Substitutions in a minibinder against a bacterial GNAT family acetyltransferase

A tryptophan on one helix of the target, a bacterial GNAT family acetyltransferase, marked the site where an 83-residue minibinder laid its second and third helices. The site also took in a glycine-rich loop and another helix bearing a histidine and an arginine.

Target sequence: MPGGYEISIDPHRLDVEVIHKFLAEESYWSPGIPRTVVERAIANSLCFGVYHGAAQIGLARVVTDKSTFALLADVFILEAHRGKGLSKWLMRCVVEHEDLQGLRRLLLLTSDAHGLYRQFGFEALGNPSRFMEIVRPDLYRSR

Starting binder: QSPYEIAREKFLAVYDEYMGLDISPELRAALLQIRADFLEDIERLAAQGPGVPPQIYDNAFDHYEGSLAYDYEMALEEEAARQ

All structures and outcomes were computed rather than measured, with each change in binding reflecting how a structure prediction rated that variant's interface.

The first variant, I56V, shortened a helix 3 isoleucine that rested on the target's Tyr28 and Ser111. Computed binding went down. Valine kept Tyr28 but lost Ser111, suggesting that the extra carbon helped in this setting.

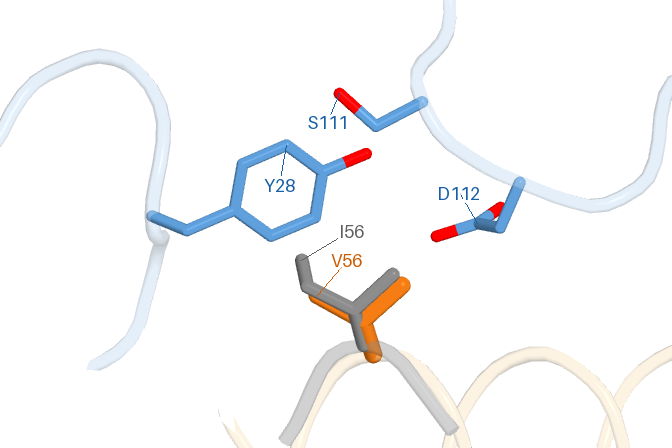
I56V beside target Tyr28, Ser111 and Asp112, with the old side chain gray, the new one orange and target residues blue. These views use one predicted model apiece and draw its polar contacts as dashes; the description keeps to bonds found in a majority of the models.

On helix 2, D37N neutralized an aspartate that lay against target Gly115 and formed a salt bridge with Arg118. The modelled interface deteriorated sharply. The binder could no longer be placed reliably, probably because the charge pair had anchored this helix.

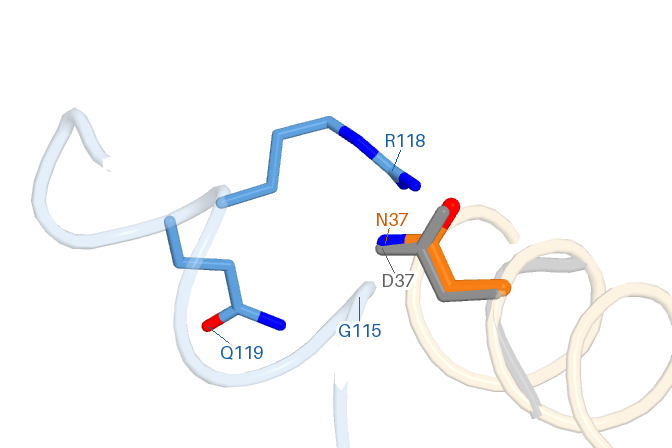
D37N, laid onto the earlier pose, near target Gly115, Arg118 and Gln119.

G66D added a side chain to helix 3, where glycine had only grazed target Gly83 and Gly85. Computed binding went up, and this became the working design. Asp66 hydrogen-bonded to the target backbone from Gly85 through Lys88, although binder His63 stopped packing against Asp112. The target's loop turns into a helix here, and the exposed amides at a helix's start likely welcomed a carboxylate.

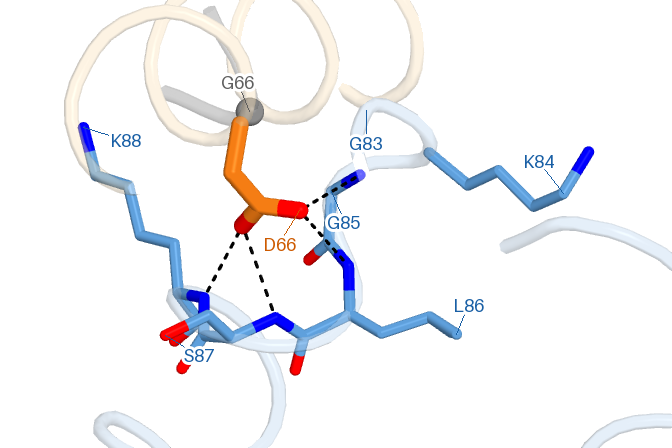
G66D beside the target stretch from Gly83 to Lys88.

I56V was then tried on this background, where Ile56 still touched target Tyr28 and Ser111. Computed binding held level, and the substitution was not kept. This time valine reached both residues and binder Asn59 also met Tyr28, which may explain the tolerance.

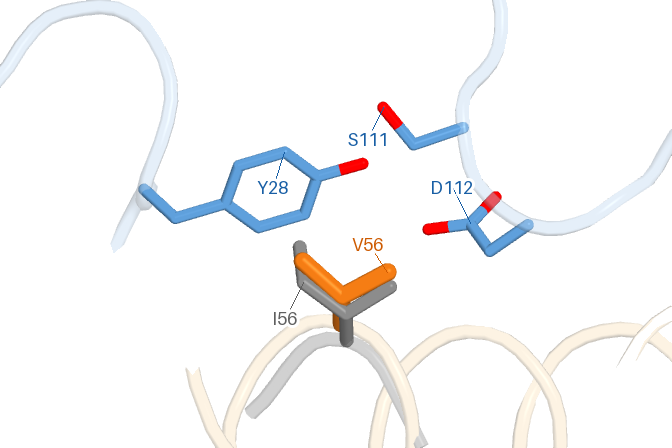
I56V with target Tyr28, Ser111 and Asp112.

The next variant combined I34F, D71N and E77W. Ile34 had skimmed target Lys88 and Gln119, Asp71 had paired with Lys88, and Glu77 had hydrogen-bonded to the Met1 backbone. A large drop in computed binding followed, with no dependable pose. Either the added bulk or the lost charges could have been responsible.

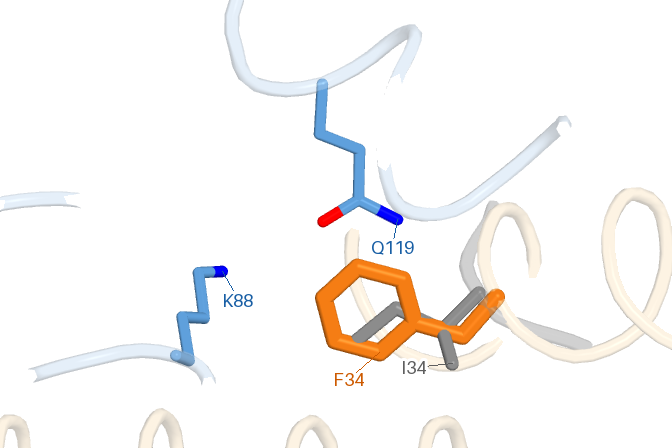
I34F near target Lys88 and Gln119.

A60S put a hydroxyl on a helix 3 alanine that sat against target Asp112. The modelled interface deteriorated badly. Ser60 hydrogen-bonded to Asp112, but binder Asn59 lost its own bond to that residue, and Gln55 let go of target Glu26. New contacts appeared elsewhere, suggesting a shift that cost more than it gained.

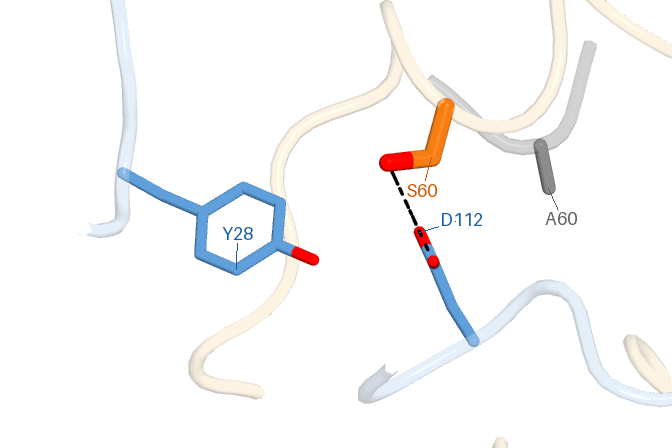
A60S near target Tyr28 and Asp112, with the old binder laid onto the new pose.

E40Q, D41R and L45I came together on helix 2. Glu40 had paired with target Arg118, Asp41 had bonded to the backbone of His114 and Gly115, and Leu45 had brushed Ser111. Computed binding went down steeply, leaving the binder's position uncertain. Removing acids and adding an arginine near Arg118 plausibly spoiled the charge match, though no substitution was tested alone.

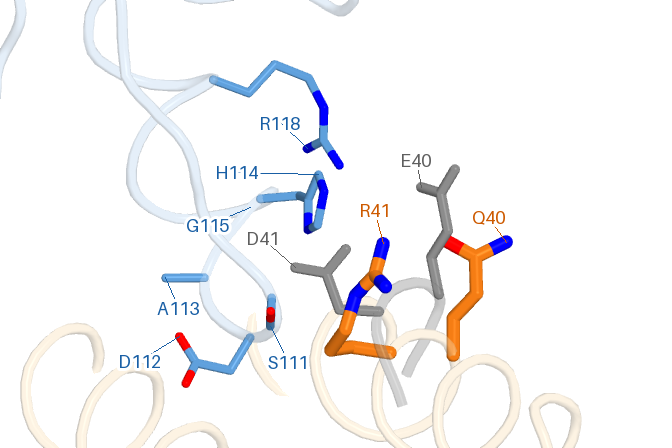
D41R and E40Q near target His114, Gly115 and Arg118.

D66Q replaced the aspartate that held the target backbone from Gly85 to Lys88. The modelled interface deteriorated severely, and no trustworthy pose emerged. Glutamine is longer and neutral, so it probably matched neither the spacing nor the partial positive charge at the helix's start.

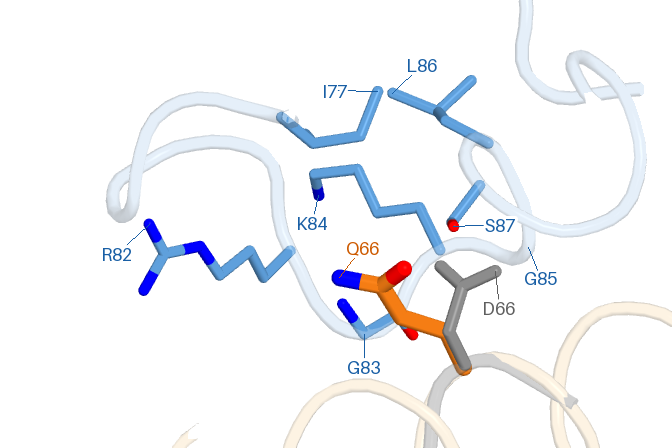
D66Q, laid onto the earlier pose, beside target Arg82 through Ser87.

R44Q changed a helix 2 arginine that hydrogen-bonded to target His114 but lay near the similarly charged Arg118. Computed binding hardly moved, and arginine stayed. Gln44 made no lasting contact, so relief from repulsion may have offset the lost bond.

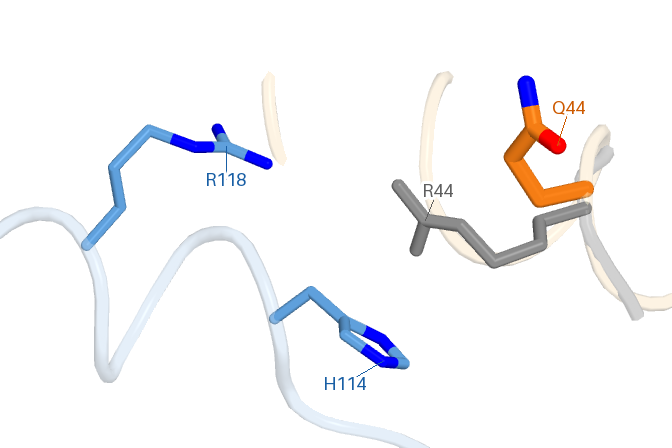
R44Q with target His114 and Arg118.

E65D shortened a helix 3 glutamate that leaned on target Gly83. The modelled interface fared about the same, and glutamate was retained. Asp65 scarcely reached Gly83, implying that this contact contributed little.

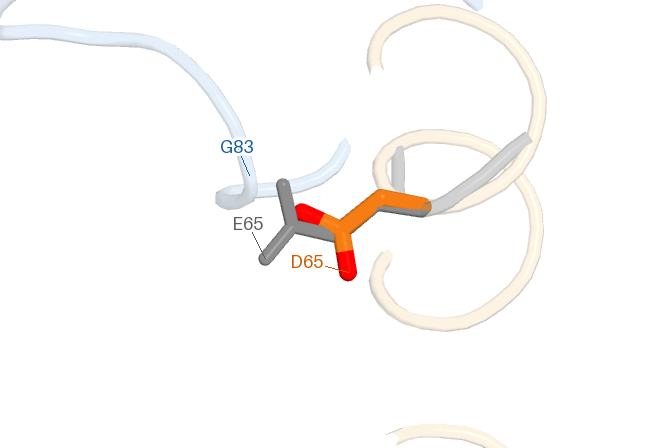
E65D beside target Gly83.

I56V, D62S and A69H were combined along helix 3. Ile56 had touched target Tyr28 and Ser111, Asp62 had formed a salt bridge with Arg82, and Ala69 had rested on Lys84. The modelled interface improved, and all three entered the working design. Val56 kept both contacts, Ser62 gave up the salt bridge, and His69 spread across target Gly83, Lys84 and Gly85. Among other shifts, binder Asp41 gained a hydrogen bond to His114, and binder His63 moved its bond from Asp112 to Ser87. Fuller coverage of the loop may have helped, but the credit belongs to the set.

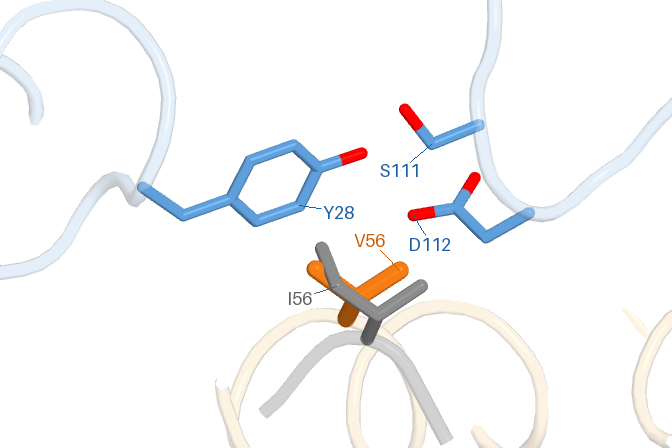
I56V near target Tyr28, Ser111 and Asp112.

P25D replaced a helix 2 proline that had no stable contact with the target. Computed binding was essentially unchanged, and proline remained. Aspartate found no partner either, presumably being too far away.

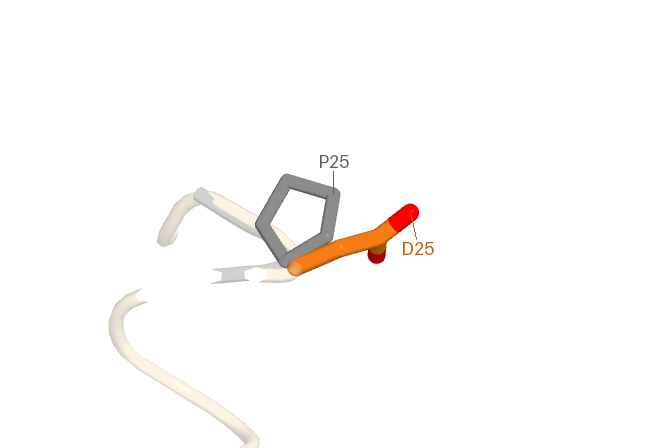
P25D, with no target residue close enough to draw.

A60S returned on the updated working design, where Ala60 still lay against target Asp112. Computed binding went up, and the serine was carried forward. Ser60 kept that packing and hydrogen-bonded to the Asp112 backbone, while binder Asp41 lost its bond to Gly115. Unlike before, binder Asn59 kept its bond to Asp112. The intervening helix 3 substitutions probably let the hydroxyl fit, a reason to retest a substitution once its neighbors change.

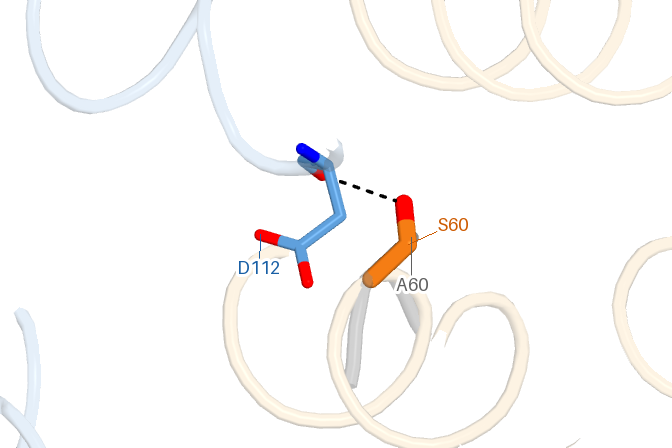
A60S beside target Asp112.

Another variant joined D37N, D41E and Y70W. Asp37 had paired with target Arg118, Asp41 had bonded to His114, and Tyr70 had nestled among Met1, Gly85, Lys88 and Trp89 while hydrogen-bonding to Arg92. The modelled interface deteriorated greatly. Glu41 made broader contacts, but Asn37 lost the salt bridge and Trp70 lost Met1 and Arg92. Given its earlier result, D37N may have been enough to cause the drop.

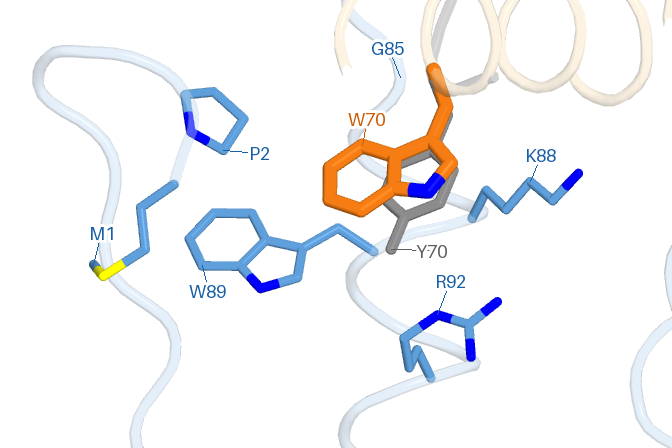
Y70W among target Met1, Gly85, Lys88, Trp89 and Arg92.

V56I and S62D restored starting residues alongside N59D. Val56 had touched target Tyr28, Ser62 had settled against Arg82, and Asn59 had contacted Tyr28 and bonded to Asp112. Computed binding went far down. Ile56 kept Tyr28 and Asp62 regained its salt bridge, but Asp59 lost both partners. Repulsion from target Asp112 is a plausible cause, though it was not isolated.

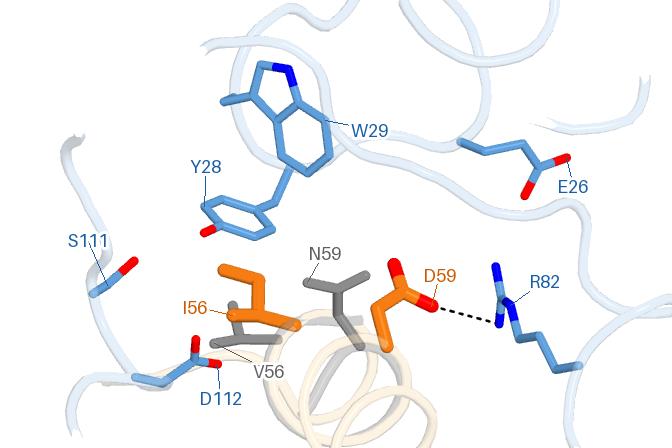
N59D and V56I near target Tyr28, Arg82 and Asp112.

Q55L, D66N and D71W altered residues that had, respectively, touched target Tyr28, bonded along the glycine-rich loop and Ser87, and paired with Lys88. The modelled interface deteriorated markedly, with no reliable placement of the binder. This fit a need for charge at position 66, although the other substitutions could also have mattered.

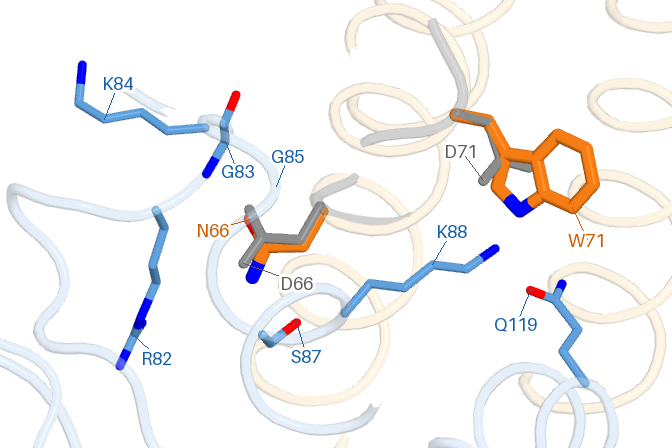
D66N and D71W, laid onto the earlier pose, near target Gly85, Ser87 and Lys88.

S60Y, Y64S and H69Y redistributed the rings on helix 3. Ser60 had bonded to the target backbone at Asp112, Tyr64 had covered Ala113 and Gly115, and His69 had spanned Gly83 to Gly85. Computed binding went down heavily. Tyr60 reached target His114, but binder Asp41 lost its bonds there, Ser64 made no persistent contact, and Tyr69 lost Gly83. Crowding near His114 and the gap left by Tyr64 may both have contributed.

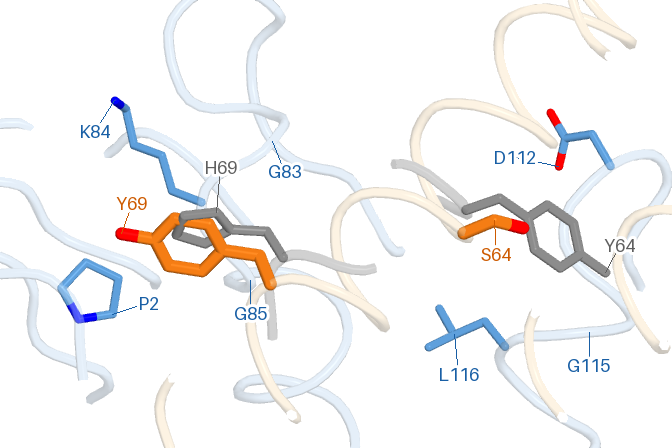
H69Y and Y64S near target Gly83, Lys84, Gly85 and Gly115.

The best design carried I56V, A60S, D62S, G66D and A69H. Its computed binding was far above that of the start, and its interface was confidently predicted.

Final binder: QSPYEIAREKFLAVYDEYMGLDISPELRAALLQIRADFLEDIERLAAQGPGVPPQVYDNSFSHYEDSLHYDYEMALEEEAARQ

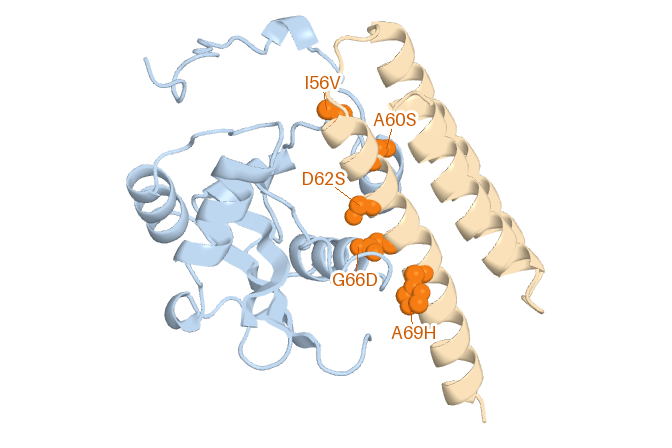
The whole final complex, with the target pale blue, the binder pale orange and side chains that differ from the start as orange spheres.

The predictions favored a short acid at binder position 66, facing the backbone where the target's glycine-rich loop becomes a helix, and another at 37, paired with target Arg118. Serine at 60 helped only once Val56, Ser62 and His69 were present. Evidence from combined substitutions, which is less certain, supported acids at 41 and 71 for target His114 and Lys88, a neutral amide at 59 beside Asp112, and tyrosines at 64 and 70 against Gly115 and Trp89. Binder positions 25, 44 and 65 tolerated the changes tried. The predictions argued against neutralizing the anchoring aspartates and, more tentatively, against an acid at 59 or a bulky ring at 60.